Student: The target is UPF0386 protein RHE_CH01859 from Rhizobium etli: MDISRTEQRILHLMAQGGRIEIIRDDNRKIENVSCFTRDGWLYPGVDLDLFRRLKRLKAIKSSGGQPYRITERGLRLVRSQLDNR

The starting binder is an antibody Fv, numbered sequentially along each chain: VH: QVQLQQSGPRLVRPSQTLSLTCAISGDSDSDSSPQGSWIRQSPSRGLEWLGRTQYGNRQRNDYAVSVKSRITVNPDTSRNQFTLQLNSVTPEDTALYYCARETLSLSGFGIFKTYYWGQGTLVTVSS VL: QSALTQPASVSGSPGQSITISCTGTSSDDVDLETVNWYQQHPDKAPKVLLYEASKRQSGVSSRFSGSKSGNTASLTISGLQAEDQADYHCSSYSSPYVWVFGGGTKLTVL

Where do they meet?

Tutor: Mainly along the target loop from Thr37 to Pro44. The light chain covers its charged Arg38 and Asp39, and the heavy chain its bulky Trp41, Leu42 and Tyr43. Nearby target strands supply Glu21 and Phe36, and helices supply His12 and Leu82. All structures and effects on binding here are computed predictions, not measurements. Each design builds on the best so far, called the parent.

Student: Would one expect heavy-chain S37L+R52N+R60F to bind less well than the starting design?

Tutor: Yes, far weaker binding is expected. Heavy-chain Arg52 hydrogen-bonds to the backbone of target Gly40, and Arg60 pairs with target Glu21, while Ser37 only grazes the target. Removing both arginines may be costly, but no reliable bound structure emerges to show why.

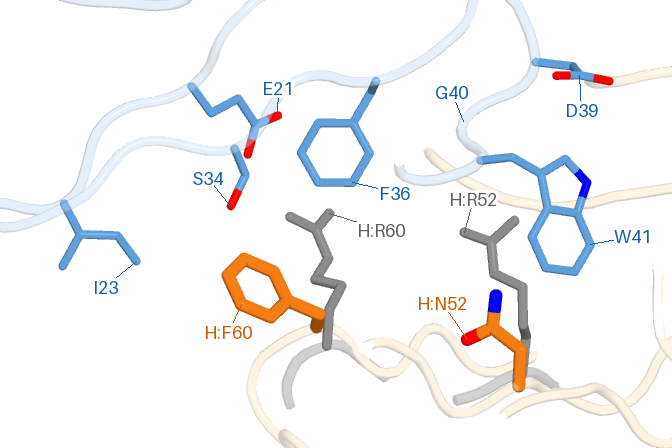
Heavy-chain R60F+R52N overlaid on the parent's pose near target Glu21 and Gly40, with old side chains gray, new ones orange and target residues blue. Dashes in these pictures mark polar contacts in a single prediction; the discussion ignores those that don't recur across predictions.

Student: How does heavy-chain R58Y with light-chain D31E+Y93T compare in affinity?

Tutor: It is predicted to match the parent closely, so the parent stays. Heavy-chain Tyr58 adds target Asn32 and Ser34 to the existing Ile23 contact. Light-chain Glu31 preserves the salt bridge to target Arg38, and Thr93 still meets target Asp39.

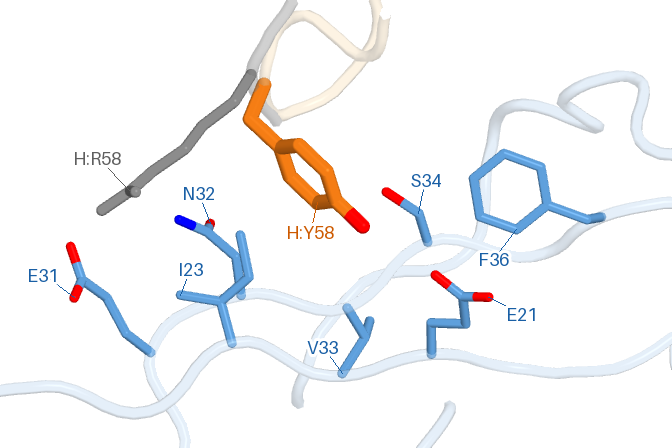
Heavy-chain R58Y beside target Ile23, Asn32 and Ser34.

Student: Say whether heavy-chain L104G+I111T+Y115V raises binding.

Tutor: It doesn't; predicted binding falls sharply. Heavy-chain Ile111 rests against target Leu13, while Leu104 and Tyr115 skim the central loop. All three swaps shed nonpolar surface, a possible cause, though the new placement is uncertain.

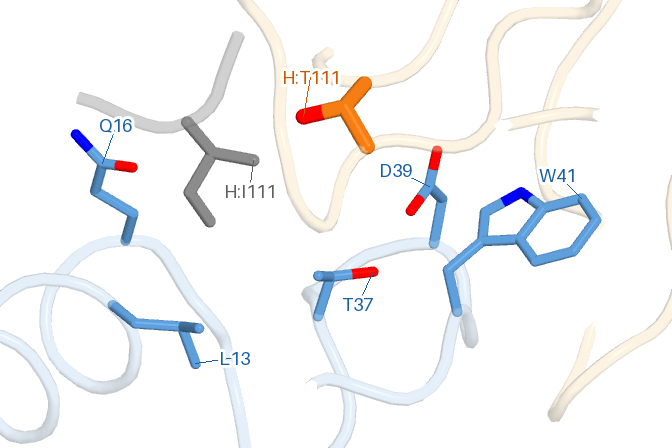
Heavy-chain I111T on the parent's pose, near target Leu13.

Student: Following heavy-chain D31F with light-chain T34Y+Y97I, how does binding compare?

Tutor: It is modelled as far worse, with no dependable pose. Light-chain Tyr97 hydrogen-bonds to target Arg19 and Glu21, which isoleucine's side chain cannot do. Tyrosine may also crowd light-chain Thr34's spot against target Arg38 and Asp39. Heavy-chain Asp31 has no stable contact to lose.

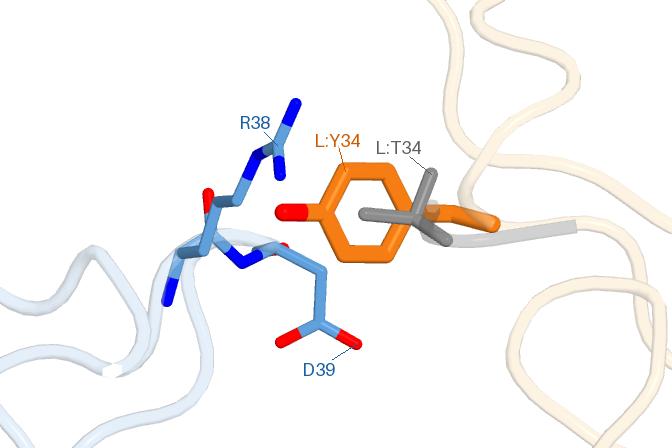
Light-chain T34Y beside target Arg38 and Asp39.

Student: Is heavy-chain R52Y+G110K+Y115R expected to bind less well than the parent?

Tutor: Yes, much weaker binding is predicted. Heavy-chain Arg52's bond to target Gly40 is at stake, and long, positive side chains arrive where the parent only brushes target His12 and Asp39. Without a trustworthy structure, the cause stays open.

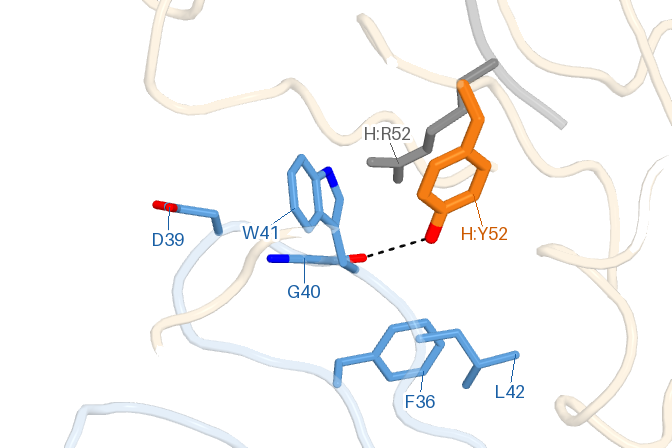
Heavy-chain R52Y near target Gly40 and Trp41.

Student: I would like to know how heavy-chain S37A+R60F+L106E compares in affinity.

Tutor: It falls far short in the prediction, and its placement is unresolved. Phenylalanine cannot replace heavy-chain Arg60's salt bridge to target Glu21, and glutamate puts a charge where Leu106 lies against target Arg9 and Tyr43. Either could hurt.

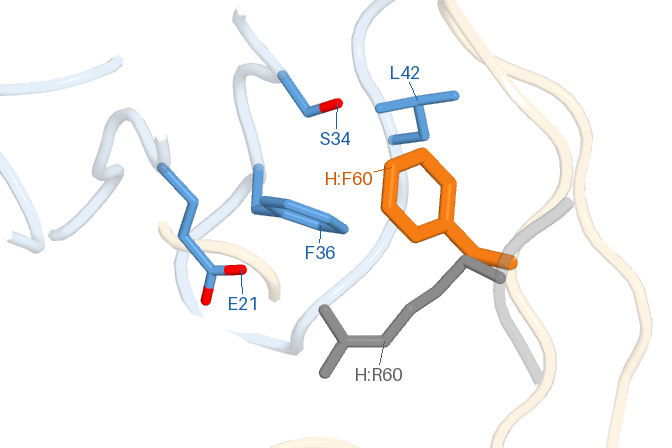
Heavy-chain R60F on the parent's pose, near target Glu21 and Phe36.

Student: Say whether heavy-chain G56V+E102A with light-chain Y93F raises binding.

Tutor: It does in the prediction, and this becomes the parent. Heavy-chain Val56 packs against target Leu42 and Pro44, where glycine hardly reaches Leu42. Heavy-chain Ala102 gives up a hydrogen bond to target Trp41 but still touches it, and removes a negative charge near target Asp39. Light-chain Phe93 keeps target Asp39 and adds Gly40. Fuller packing and less repulsion plausibly outweigh some contacts lost elsewhere, but no single swap can take the credit.

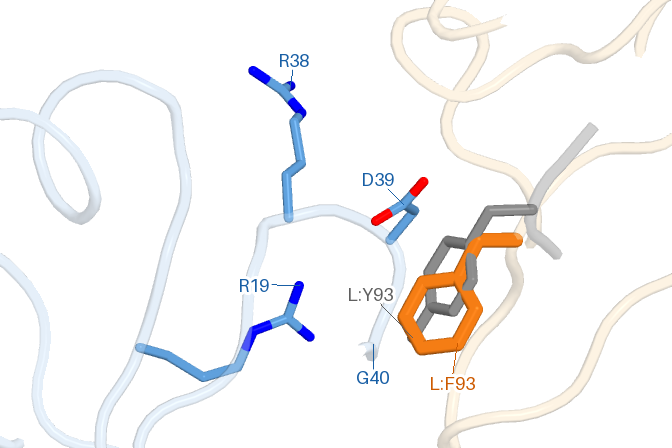
Light-chain Y93F beside target Asp39 and Gly40.

Student: Following light-chain T34W+F93Q+Y97E, how does the binder compare with this parent?

Tutor: It is predicted to bind far worse and cannot be placed reliably. Two rings covering target Phe36, Asp39 and Gly40 disappear, and light-chain Glu97 might repel target Glu21. Tryptophan may also be too large to replace light-chain Thr34.

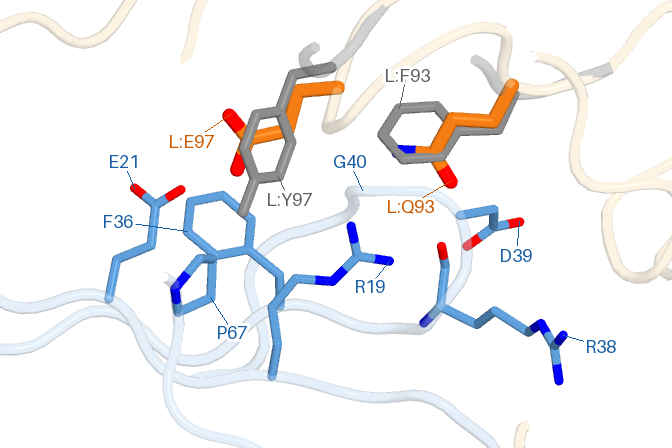
Light-chain Y97E+F93Q on the parent's pose, near target Glu21, Phe36 and Asp39.

Student: Would one expect heavy-chain R52Y+V56Y+R58K to bind less well?

Tutor: Yes, far weaker binding is expected. Heavy-chain Tyr56 gains hydrogen bonds to the target backbone, but the pose shifts. Heavy-chain Tyr52 lacks arginine's bond to target Gly40, Gln54 loses its bonds to target Gly40 and Leu42, and Lys58 lacks this parent's salt bridge to target Glu31. The new bonds apparently cannot compensate.

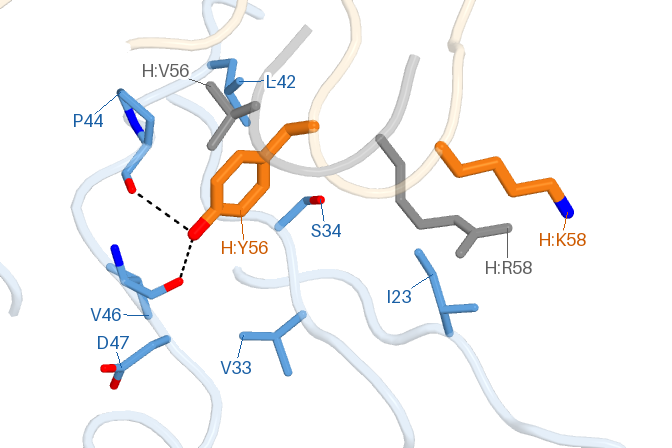
Heavy-chain V56Y+R58K near target Ile23, Pro44 and Val46.

Student: How does the affinity of heavy-chain S33P with light-chain A53V+Y97N compare?

Tutor: It is predicted to fall short of the parent. Light-chain Tyr97 touches target Arg19, Glu21, Phe36 and Gly40, whereas the smaller asparagine merely grazes Arg19. That is the likeliest cause, since the other two positions make no lasting contact, though they could act indirectly.

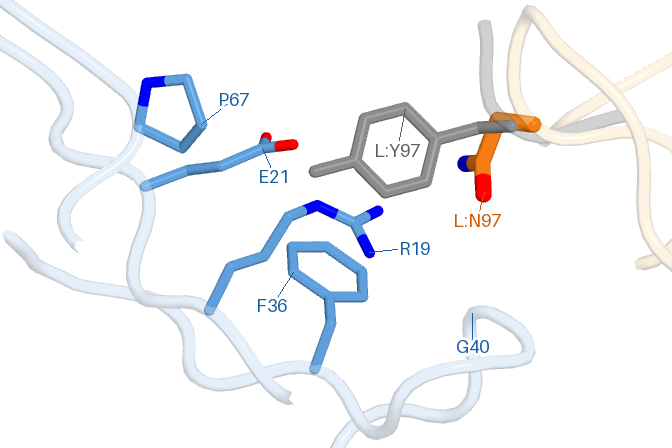
Light-chain Y97N near target Arg19, Glu21 and Phe36.

Student: Say whether heavy-chain L104M with light-chain E33N+P96G raises binding.

Tutor: It does, as computed, and all three carry forward into the new parent. Heavy-chain Met104 keeps leucine's contact with target Trp41 and adds Tyr43; its flexible, sulfur-containing side chain may suit those rings. Light-chain Asn33 still meets target Arg38, and position 96 has no steady contact either way. Methionine offers the clearest explanation, but its effect is not isolated.

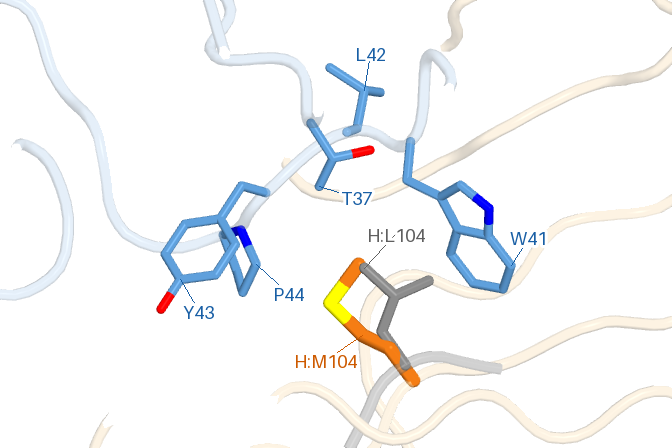
Heavy-chain L104M beside target Trp41 and Tyr43.

Student: Following heavy-chain S33G with light-chain N33D+Y97L, how does binding compare?

Tutor: It is modelled as far worse. Light-chain Asp33 gains a salt bridge to target Arg38, but Leu97 loses tyrosine's hold on target Glu21, Phe36 and Gly40. Heavy-chain Gly33 also drops the bond that serine makes to target Leu42's backbone in this parent.

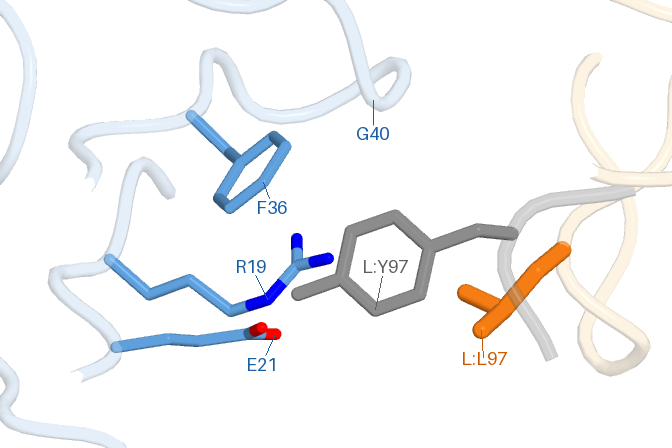
Light-chain Y97L near target Glu21, Phe36 and Gly40.

Student: Is heavy-chain R58D+G108W with light-chain Y97M expected to bind less well than the parent?

Tutor: Yes, a large drop is predicted. Light-chain Met97 retains target Phe36 and Gly40 but loses Glu21. Heavy-chain Trp108 trades glycine's backbone bond to target Arg9 for packing on Gln8, Leu82 and Arg85. It may displace heavy-chain Phe109, which loses target Gln8 and Arg9. Heavy-chain Asp58 scarcely reaches target Asn32, arginine's partner.

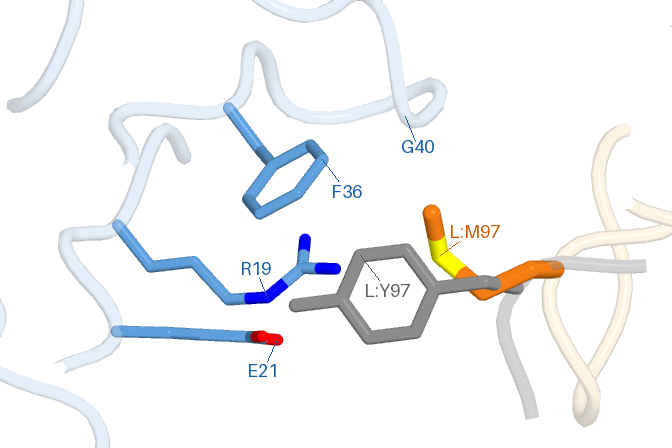
Light-chain Y97M near target Glu21, Phe36 and Gly40.

Student: I would like to know how heavy-chain F109Y+K113Y with light-chain T34W compares in affinity.

Tutor: Its predicted affinity falls far short, with no settled pose. Tyrosine cannot reproduce heavy-chain Lys113's salt bridge to target Asp39. Extra bulk might also fit poorly where heavy-chain Phe109 meets the target helices or light-chain Thr34 meets the loop.

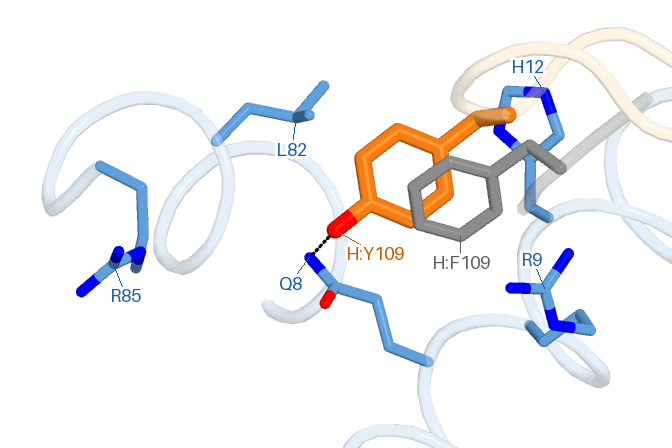
Heavy-chain F109Y among target Gln8, Arg9, His12 and Leu82.

Student: Say whether heavy-chain R60H with light-chain Q57P+Y97N raises binding.

Tutor: It doesn't; it lowers predicted binding. Heavy-chain His60 keeps target Phe36 and Leu42 and hydrogen-bonds to Ser34, while light-chain Asn97 bonds to target Arg19. However, target Glu21 loses both its arginine and tyrosine partners, which probably matters more. Light-chain position 57 makes no stable contact.

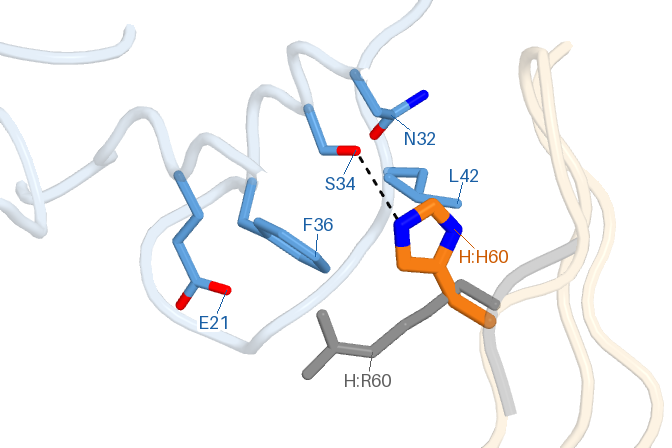
Heavy-chain R60H near target Glu21, Ser34 and Phe36.

Student: Following heavy-chain Q35I+L106E+F109S, how does the binder compare?

Tutor: It is computed to bind far worse. Heavy-chain Ile35 keeps target Trp41 and Glu106 gains a salt bridge to target Arg9, but Ser109 abandons the helical patch that phenylalanine covers. The pose shifts too, so that ring may be an anchor.

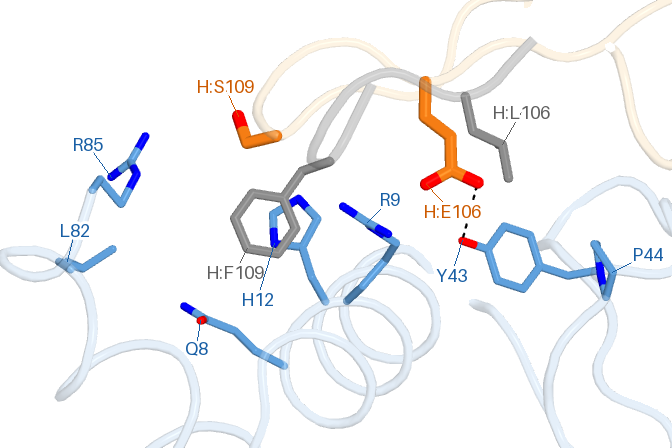
Heavy-chain F109S+L106E near target Arg9, His12 and Tyr43.

Student: Would one expect heavy-chain L106P with light-chain E52Q+F93Y to bind less well?

Tutor: Yes, much weaker binding is expected, although light-chain Gln52 removes a like charge near target Asp39. Proline may distort the loop holding heavy-chain Leu106 against target Tyr43 and Pro44. Light-chain Tyr93 restores the starting residue. No convincing pose emerges to separate these effects.

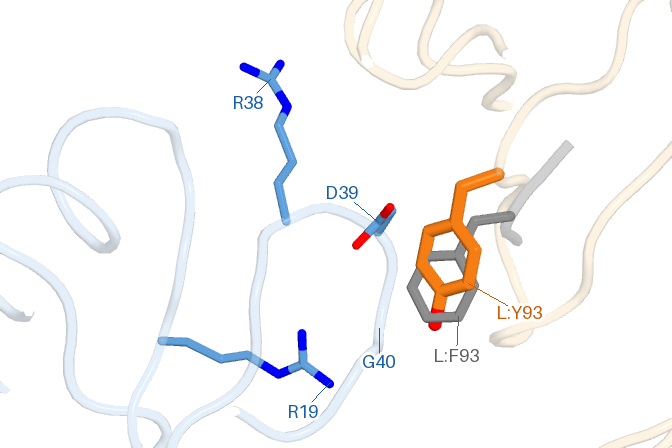
Light-chain F93Y beside target Arg38, Asp39 and Gly40.

Student: How does heavy-chain R58S with light-chain E52N+W99N compare in affinity?

Tutor: It is predicted to fall far short. Heavy-chain Ser58 loses target Asn32, and light-chain Asn99 loses tryptophan's packing against target Asp39. Any relief from neutralizing light-chain Glu52 seems too small to offset that.

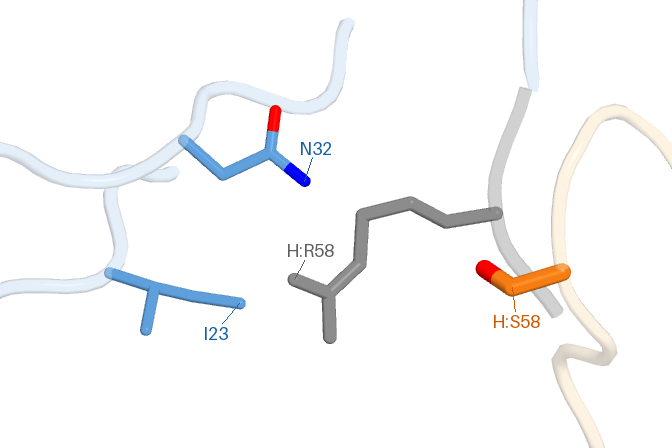
Heavy-chain R58S near target Ile23 and Asn32.

Student: Which design is best overall?

Tutor: The one carrying heavy-chain G56V+E102A+L104M and light-chain E33N+Y93F+P96G. Its interface is confidently modelled, and it is predicted to bind far better than the start: VH: QVQLQQSGPRLVRPSQTLSLTCAISGDSDSDSSPQGSWIRQSPSRGLEWLGRTQYVNRQRNDYAVSVKSRITVNPDTSRNQFTLQLNSVTPEDTALYYCARATMSLSGFGIFKTYYWGQGTLVTVSS VL: QSALTQPASVSGSPGQSITISCTGTSSDDVDLNTVNWYQQHPDKAPKVLLYEASKRQSGVSSRFSGSKSGNTASLTISGLQAEDQADYHCSSFSSGYVWVFGGGTKLTVL

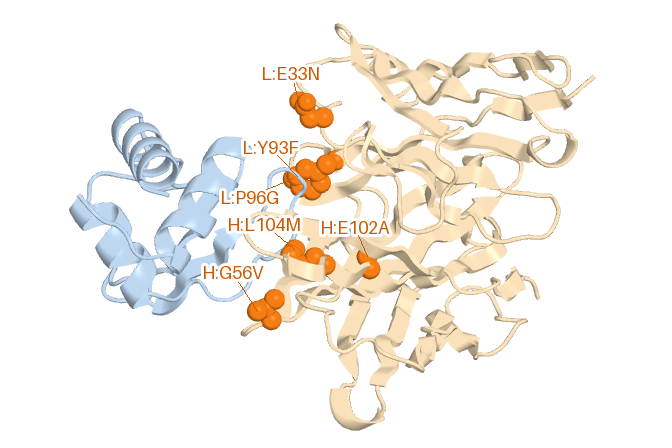
The final complex, with the target pale blue, the binder pale orange and side chains that differ from the start as orange spheres.

Student: What does this target want from a binder?

Tutor: The predictions favor nonpolar cover over target Trp41 through Pro44, from heavy-chain Val56, a small Ala102, Met104, Leu106 and Ile111, with Gln54 hydrogen-bonding to the loop's backbone. They favor opposite charges on the target's charged residues: heavy-chain Arg60 for Glu21, heavy-chain Lys113 for Asp39, and an acid at light-chain position 31 for Arg38.

They also favor aromatic rings: heavy-chain Phe109 on the helices, light-chain Phe93 and Trp99 around target Asp39, and light-chain Tyr97, which both covers target Phe36 and bonds to Glu21. Every design replacing that tyrosine has weaker predicted binding.

They disfavor bulky rings at light-chain position 34, replacing heavy-chain Arg52 or Leu106, and gaining new polar bonds at the expense of established contacts. Because the swaps come in groups, each preference for a single position remains an inference.